# Substitutions in a minibinder against a Saccharopolyspora solute-binding protein

The target is an extracellular solute-binding protein (Family 3) from Saccharopolyspora.

Target sequence: MRIRALVALVSVAAVLSGCGQDAPPGSNALPPPNLPAPTTPAPSSPAPSVGDSVELDTSPTIERIKQRRQLLVGVRVDAPQFVTRDPAGEYQGFDVEIARDLAKRIGLAPTQVQYRRLPSTLLLDAVASGNVDVLLGGTADSPQLAAVGPYVVTDSKRYVLIKSDDKKLAEQLQQMLDAAVADGSWQRAYDATLRPAGINARPH

Starting binder sequence: MSEEEKARLRREYEKYMRDGEEAIEFLRREYEEDLRAGELSPEEARFQYEDEAQIIRNQMAMKEADYKRRLAA

Predicted structure:
Amino acid sequence: MRIRALVALVSVAAVLSGCGQDAPPGSNALPPPNLPAPTTPAPSSPAPSVGDSVELDTSPTIERIKQRRQLLVGVRVDAPQFVTRDPAGEYQGFDVEIARDLAKRIGLAPTQVQYRRLPSTLLLDAVASGNVDVLLGGTADSPQLAAVGPYVVTDSKRYVLIKSDDKKLAEQLQQMLDAAVADGSWQRAYDATLRPAGINARPH
Amino acid sequence: MSEEEKARLRREYEKYMRDGEEAIEFLRREYEEDLRAGELSPEEARFQYEDEAQIIRNQMAMKEADYKRRLAA
């Protein structure tokens, strides 16, 4: 006797309705994928969550970061003392620790940072066009970009470069960098990376 | 645009394109090293290489379009 199971198995849907609905799109390569699907009810008026929610809403760059749920960080290919990539594809270094700290202050997980290694001639355009959100390891002499910082001083000063027209981002990044110094996050980044490498550095 | 300005624009463009090509070649060598190290699957190594190289190619294409626009002005 052959029975066709036309009967639906609807009972399954109820179990996961709370978390299955936001199935990730899943096309990103591996780990930097979109996101762990928090259900976003989109409170149209986010009656500011009970906290200090007043700060980040007006920067065009911050809005793109939140929409994309990824922070795109330009890093220098010529600065191995600040950023390296290992054969497992993992990034390490002082600039990586700073990028992760900035991501956290924006409301992202450390795994939501993507790095773009570009030569200096291409990095400035990547910032200016918005192909990266920020550039670490810049100098203050770029006429078409804004420089925030310095965020680390060795025998030279390194700045965060951003689009010159996003003044709110500049203010918020400076506040985040100052907070990282004040709360010890900068020192922990230094102690984990540059100090073991024998590189003296200051945050200013 | 003066001939002096055109010459400067061309030099900047040629350096940009050369630097982009060198960066892609660096990524290709890194991809080969990743394959030898075996800590990424060949598929993951190829994807990371192609993803990063495509970003550089896109920027080079944008630079070429901008260069052509400036010459036509």

All structures and binding effects described here are computed predictions, not laboratory measurements.

1. With F47A+Q48F, the modelled interface improves. Both positions lie on the binder's second helix. Gln48 hydrogen-bonds to target Arg85, whereas Phe48 rests against target Arg85 and Gly89. Position 47 has no lasting contact before or after, and binder Asp19 loses its packing against target Thr121. Either substitution could account for the gain, and both enter the working design.

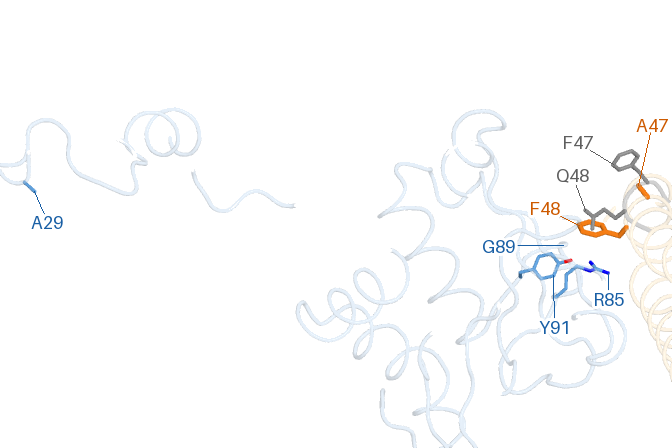
Q48F and F47A near target Arg85, Gly89 and Tyr91, with old side chains in gray, new ones in orange and target residues in blue. Only one of the repeated predictions is pictured each time, with dashes for its possible hydrogen bonds; the text counts only contacts that most of the models share.

2. The I55F variant is expected to be a stronger binder. On the second helix, Ile55 lies against target Arg116, while Phe55 also reaches target Leu118 and Asn131. Binder Asp51 gains a salt bridge to the same arginine. The broader aromatic side chain probably covers this patch more fully, and the working design keeps it.

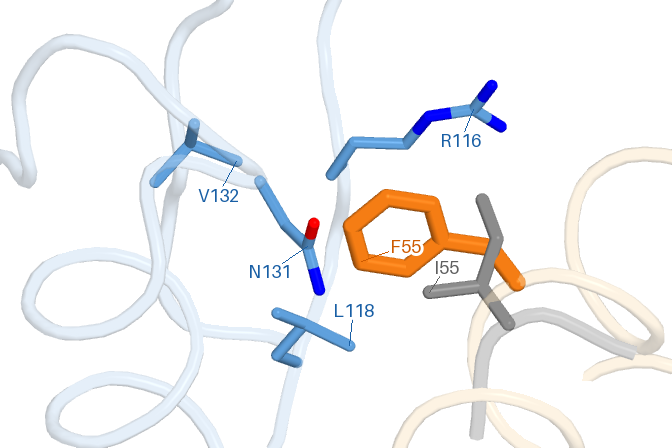
I55F beside target Arg116, Leu118, Asn131 and Val132.

3. I56K ranks far lower than the working design. Ile56, on the second helix, makes a hydrophobic contact with target Leu118; with lysine there, the binder cannot be placed reliably on the target. A likely reason is the cost of putting a charge against a nonpolar side chain. Ile56 stays.

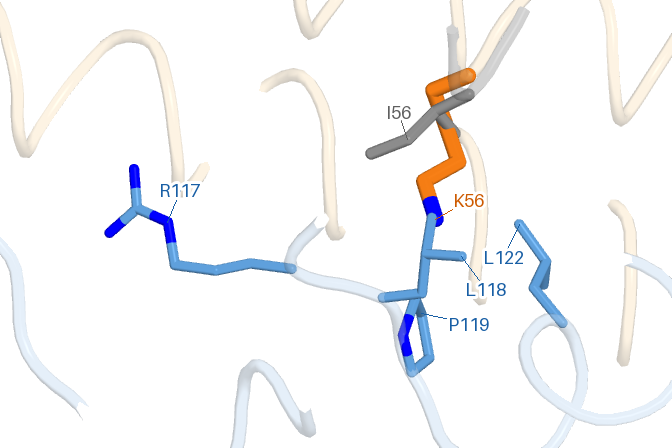
I56K superimposed on the working design's pose, with target Arg117, Leu118, Pro119 and Leu122.

4. F48Q leaves predicted binding essentially unchanged. Phe48, which now touches target Arg4 and Gly89, gives way to the original glutamine and its hydrogen bond to target Arg85. The binder shifts, and its Leu40 loses contact with target Pro87. The ring seems dispensable here, which hints that F47A mattered in the first variant. The working design retains Phe48.

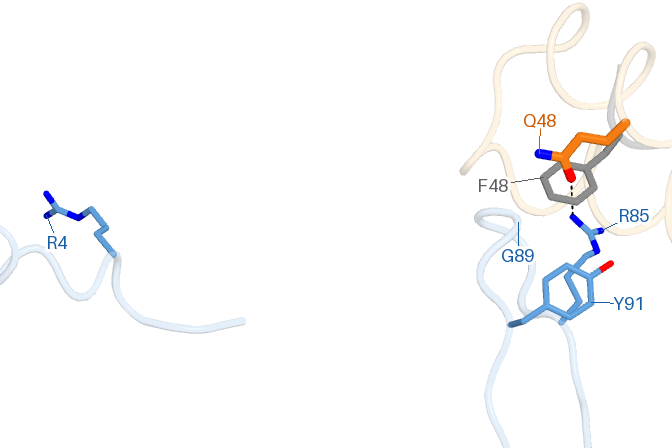
F48Q with target Arg4, Arg85, Gly89 and Tyr91.

5. With D51L+E52K+F55Y, predicted binding is greatly reduced, and no dependable binding arrangement emerges. These second-helix substitutions remove the acids that pair with target Arg116 and Arg117, including the Glu52 that hydrogen-bonds to target Tyr91, and add a hydroxyl to the ring at 55. Facing two arginines with a leucine and a lysine is a plausible cause, but the effects cannot be separated. None is kept.

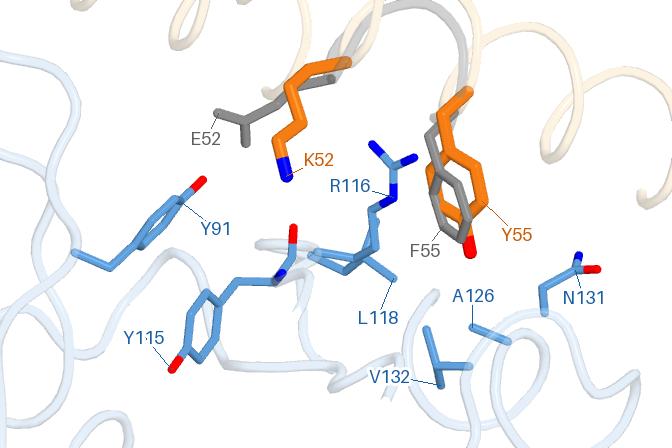
E52K and F55Y overlaid on the working design's pose, near target Tyr91, Arg116, Leu118 and Asn131.

6. G20W+F26W+Q59H makes the modelled interface deteriorate sharply. On the first helix, Gly20 only grazes target Leu122, while Trp20 presses on target Leu118 and Leu122; Trp26 keeps the contact with target Val77. On the second helix, His59 still hydrogen-bonds to target Asn131 but trades the glutamine's bond to the target Leu122 backbone for one to Asp125. The binder moves, and its Tyr16 and Asp19 lose contacts with target Thr121. The added bulk may displace the first helix, and the variant is dropped.

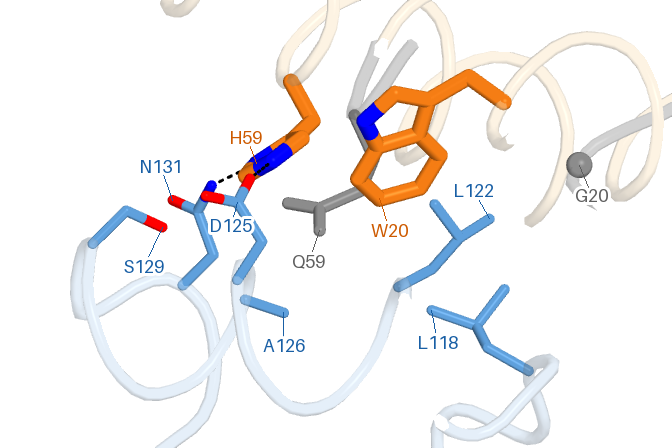
Q59H and G20W among target Leu118, Leu122, Asp125 and Asn131.

7. E44Q ranks about level with the working design. Glu44, on the second helix, has no persistent partner on the target, and Gln44 only brushes target Ser11. The charge at this peripheral position appears to matter little, and the substitution is not adopted.

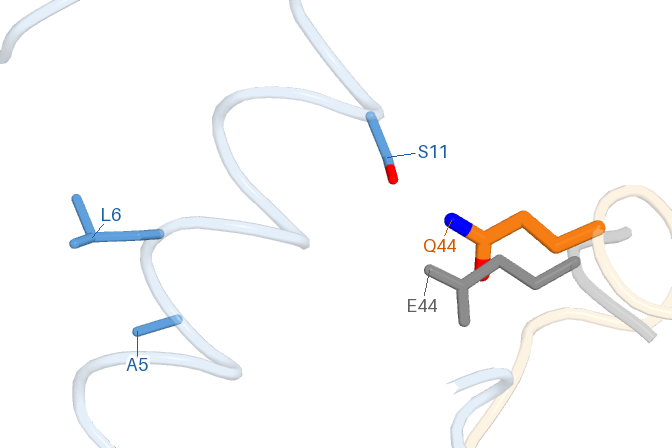
E44Q with target Ala5, Leu6 and Ser11.

8. The G20M+E39I+E44L variant is expected to be a much weaker binder. In the working design, Gly20 sits at the edge of target Leu122, loop residue Glu39 leans on target Pro87 and Ala88, and Glu44 makes no regular contact. With all three made larger or more hydrophobic, the binder has no trustworthy placement, so there are no new contacts to interpret. Crowding at 20 or a disturbed loop could be responsible. The working design stands.

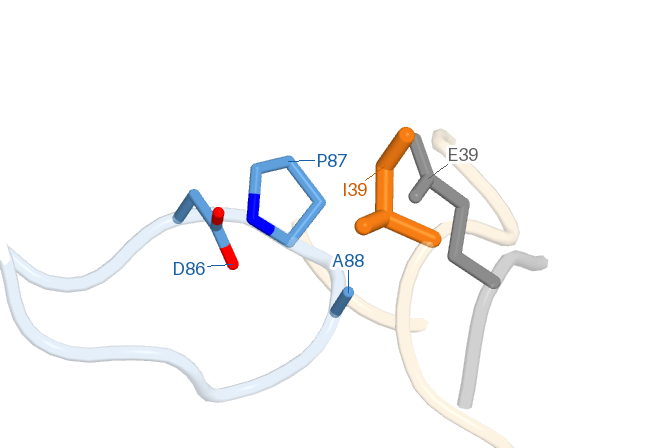
E39I mapped onto the working design's pose, beside target Asp86, Pro87 and Ala88.

9. E39S+L40Y reduces predicted binding. In the binder's loop, Glu39 and Leu40 each touch target Pro87 and Ala88. Ser39 keeps only the proline, while Tyr40 lies on target Ala88 and Gly89 and hydrogen-bonds to Arg85. Binder Ala37 also comes away from the proline. The new hydrogen bond apparently fails to offset the thinner packing around target Pro87, and the pair is set aside.

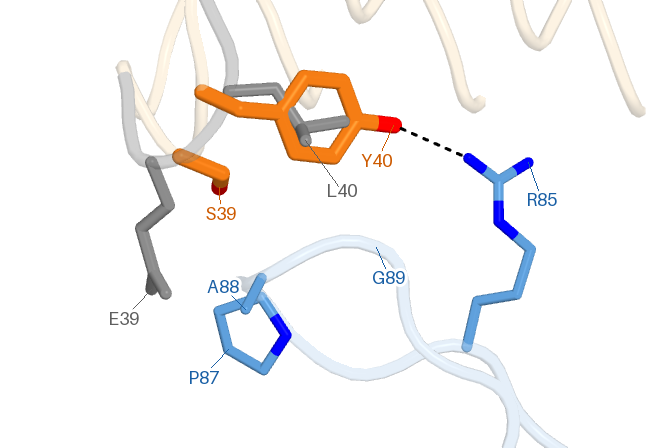
L40Y and E39S near target Arg85, Pro87, Ala88 and Gly89, with the earlier binder superimposed on the variant's pose.

10. After F26A+L27F+L40H, predicted binding is about the same. On the first helix, Ala26 gives up target Val77, but Phe27 takes over that contact and settles against target Arg117, which Leu27 scarcely reached. In the loop, His40 hydrogen-bonds to the backbone of target Pro87 and Ala88, while binder Glu30, Ala37 and Phe48 lose some packing. One ring may stand in for its neighbor, with gains and losses roughly cancelling. Nothing is carried forward.

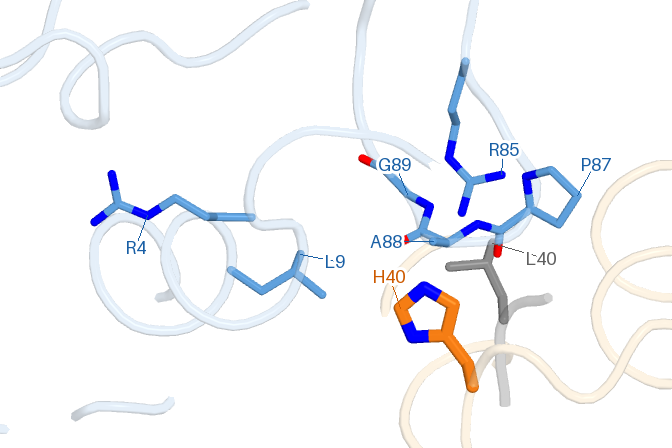
L40H with target Arg85, Pro87, Ala88 and Gly89.

11. Y16A+E44T+F48Q ranks higher. On the first helix, Tyr16 touches target Thr121 and Leu122 and hydrogen-bonds to Asp125, whereas Ala16 hardly reaches the target. Position 44 still has no steady partner, and Gln48 regains its hydrogen bond to target Arg85. The binder repositions: its Gln59 exchanges a backbone hydrogen bond and contact with target Ala126 for packing on target Leu118 and Leu122, and its Lys63 also meets target Leu122. Removing the tyrosine may let the second helix settle onto these leucines, although Y16A is not tested alone. All three substitutions enter the working design.

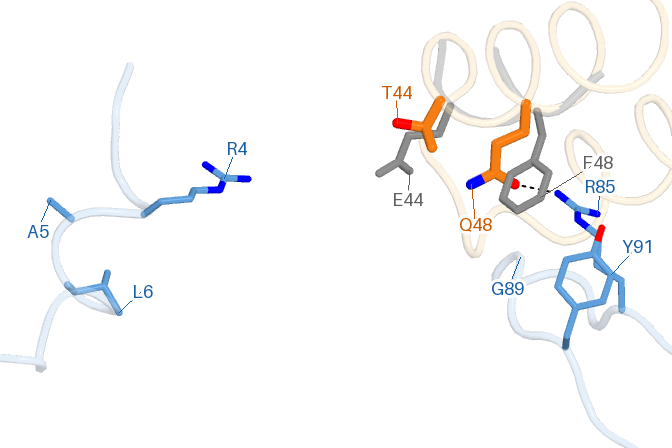
F48Q and E44T near target Arg4, Arg85, Gly89 and Tyr91.

12. A37F makes no appreciable difference to predicted binding. Ala37, at the end of the first helix, touches target Pro87. Phe37 finds no stable contact, although binder Glu39 gains a backbone-to-backbone hydrogen bond with that proline. The larger side chain seems to add no useful surface, and Ala37 remains.

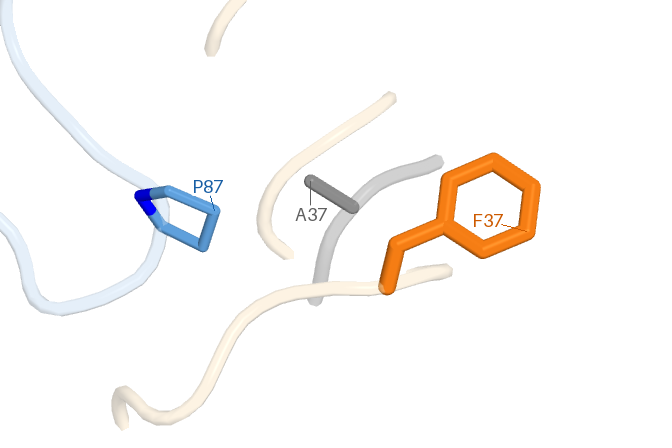
A37F and target Pro87.

13. With D34N+Q59Y, the modelled interface deteriorates. Asp34, on the first helix, forms a salt bridge with target Arg85; neutral Asn34 merely skims target Asp86 and Pro87. Binder Glu30 loses its bridge to that arginine too, though Glu52 gains one. Tyr59 leaves target Leu118 but spreads over Leu122, Asp125 and Ala126, hydrogen-bonding to Ser129 and Asn131. The disrupted charge pairing may outweigh these additions, or the tyrosine may itself fit poorly. Neither is retained.

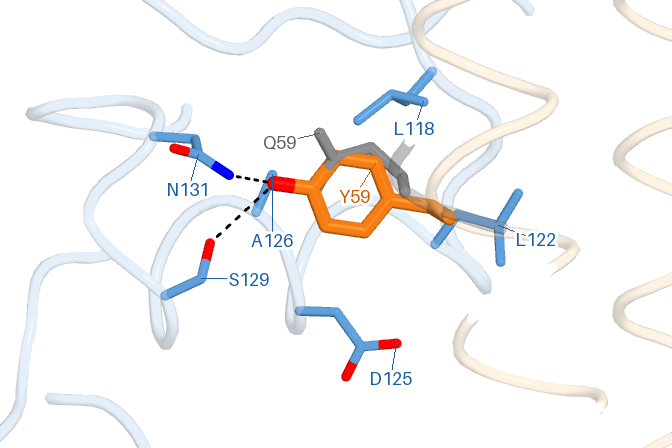
Q59Y among target Leu118, Leu122, Asp125, Ser129 and Asn131.

14. E52K+Q59Y is expected to give a far weaker binder. The salt bridge from binder Glu52 to target Arg117 disappears, and Lys52 brings a positive charge close to target Arg85. Tyr59 touches target Leu122 and hydrogen-bonds to Asp125 instead of Asn131. As the binder shifts, its Lys15, Asp19 and Lys63 lose packing contacts. Charge repulsion is a likely contributor, consistent with variant 5, though neither variant isolates E52K. The working design is unchanged.

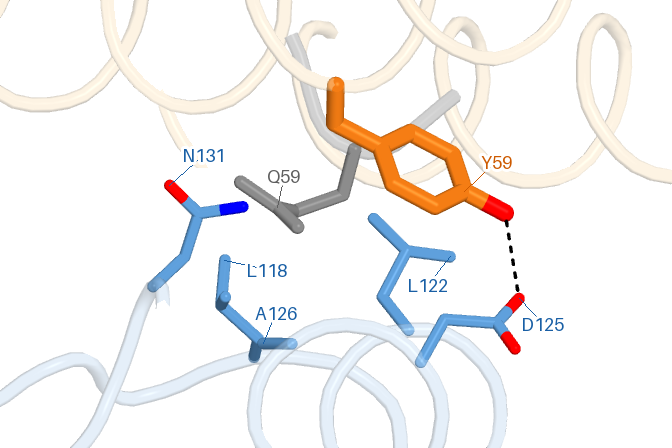
Q59Y with target Leu118, Leu122, Asp125, Ala126 and Asn131.

15. A53L+F55I ranks much lower. Both sit on the second helix, where position 53 has no sustained target contact with either side chain. Ile55 still meets target Arg116 and Leu118 but loses Asn131, and binder Asp51 no longer pairs with the arginine. This mirrors variant 2 and supports a role for the ring, although Leu53 might add a penalty within the binder. Ala53 and Phe55 stay.

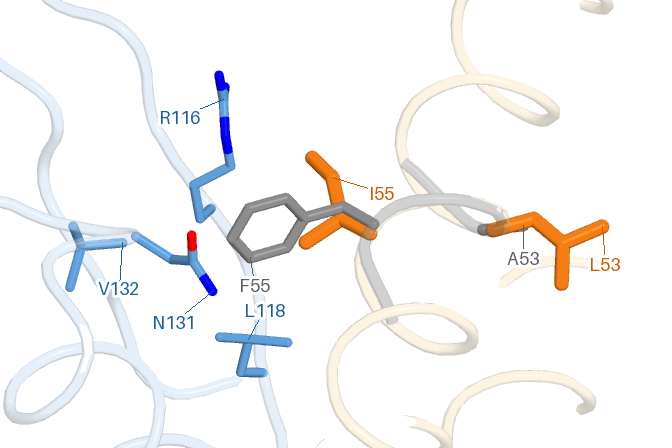
F55I and A53L with target Arg116, Leu118, Asn131 and Val132.

16. For L40R+Q48H, predicted binding is practically unchanged. Leu40 touches target Ala88, while Arg40 stretches across target Pro87, Ala88 and Gly89 and approaches the like-charged Arg85. His48 loses the glutamine's hydrogen bond to that arginine. Wider loop packing may balance these costs, or both positions may simply be tolerant. The pair is not taken up.

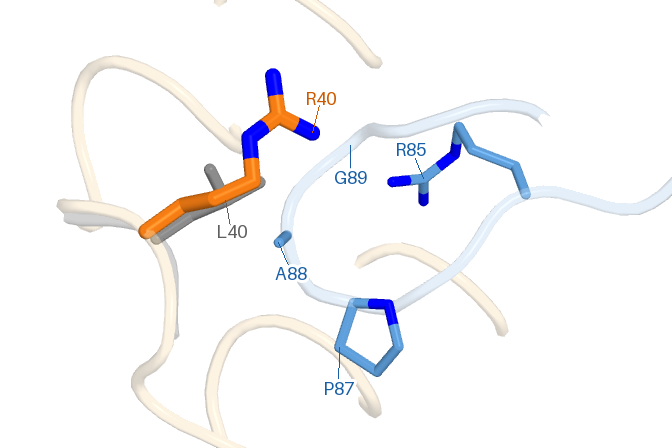
L40R beside target Arg85, Pro87, Ala88 and Gly89.

17. With G20E+A23F+K63H, predicted binding is reduced. On the first helix, Glu20 reaches target Leu122 but puts a negative charge near Asp125, and Phe23 extends the alanine's contact with target Pro119 to Val77 and Leu122. On the second helix, His63 replaces the lysine's salt bridge to target Asp125 with a hydrogen bond. The binder moves, losing the contacts of its Lys15 and Asp19 at target Thr121 and Pro119. Poorer charge matching and extra bulk may both contribute, and the variant is discarded.

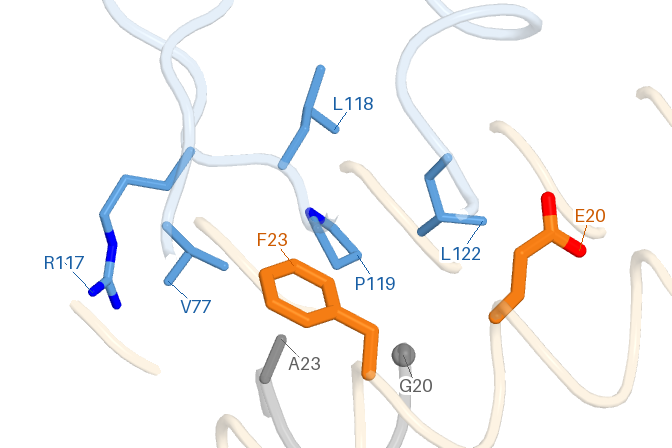
A23F and G20E near target Val77, Arg117, Pro119 and Leu122.

The best design overall is variant 11, which ranks far higher than the start and has a confidently predicted interface. It carries Y16A+E44T+F47A+I55F, with position 48 back at its original glutamine.

Final binder sequence: MSEEEKARLRREYEKAMRDGEEAIEFLRREYEEDLRAGELSPETARAQYEDEAQFIRNQMAMKEADYKRRLAA

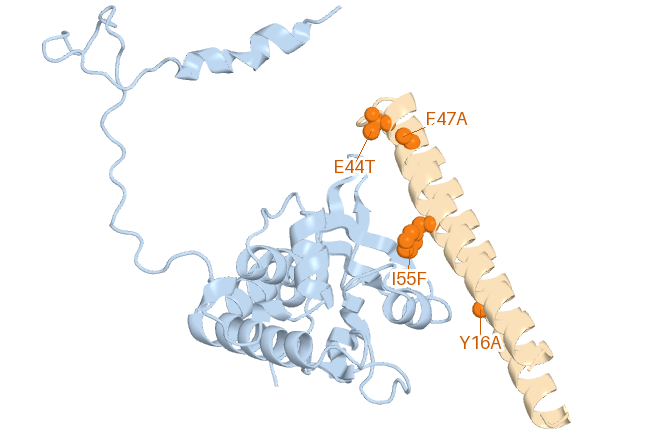
The whole final complex, with the target in pale blue, the binder in pale orange and side chains that differ from the start as orange spheres.

The predictions favor a binder that meets this target's arginines with acidic side chains. Binder Glu30 and Asp34 pair with target Arg85, binder Glu30 and Glu52 with target Arg117, and binder Asp51 with target Arg116. Further along, the charges are reversed, with binder Lys63 facing target Asp125.

Beside these pairs, the models favor nonpolar packing around target Leu118 and Leu122. Single substitutions give the clearest evidence: phenylalanine outranks isoleucine at binder position 55, and isoleucine far outranks lysine at 56. Binder Gln59 lies against both leucines while hydrogen-bonding to target Asn131. On the first helix, the best design has small residues at 16, 20 and 23, an Asp19 that hydrogen-bonds to target Thr121, and a ring at 26 against target Val77. Its loop residues Glu39 and Leu40 cover target Pro87 and Ala88. Binder positions 37, 44 and 48 each tolerate the single substitution tried there.

The predictions argue against lysine at binder position 56. Less directly, because these changes come in combinations, they also disfavor lysine at 52, loss of the acids at 34 and 51, large side chains at 20 and aromatic ones at 59. Extra contacts alone are a poor guide, since several variants add them and still rank lower, apparently by disturbing charge pairs or packing elsewhere.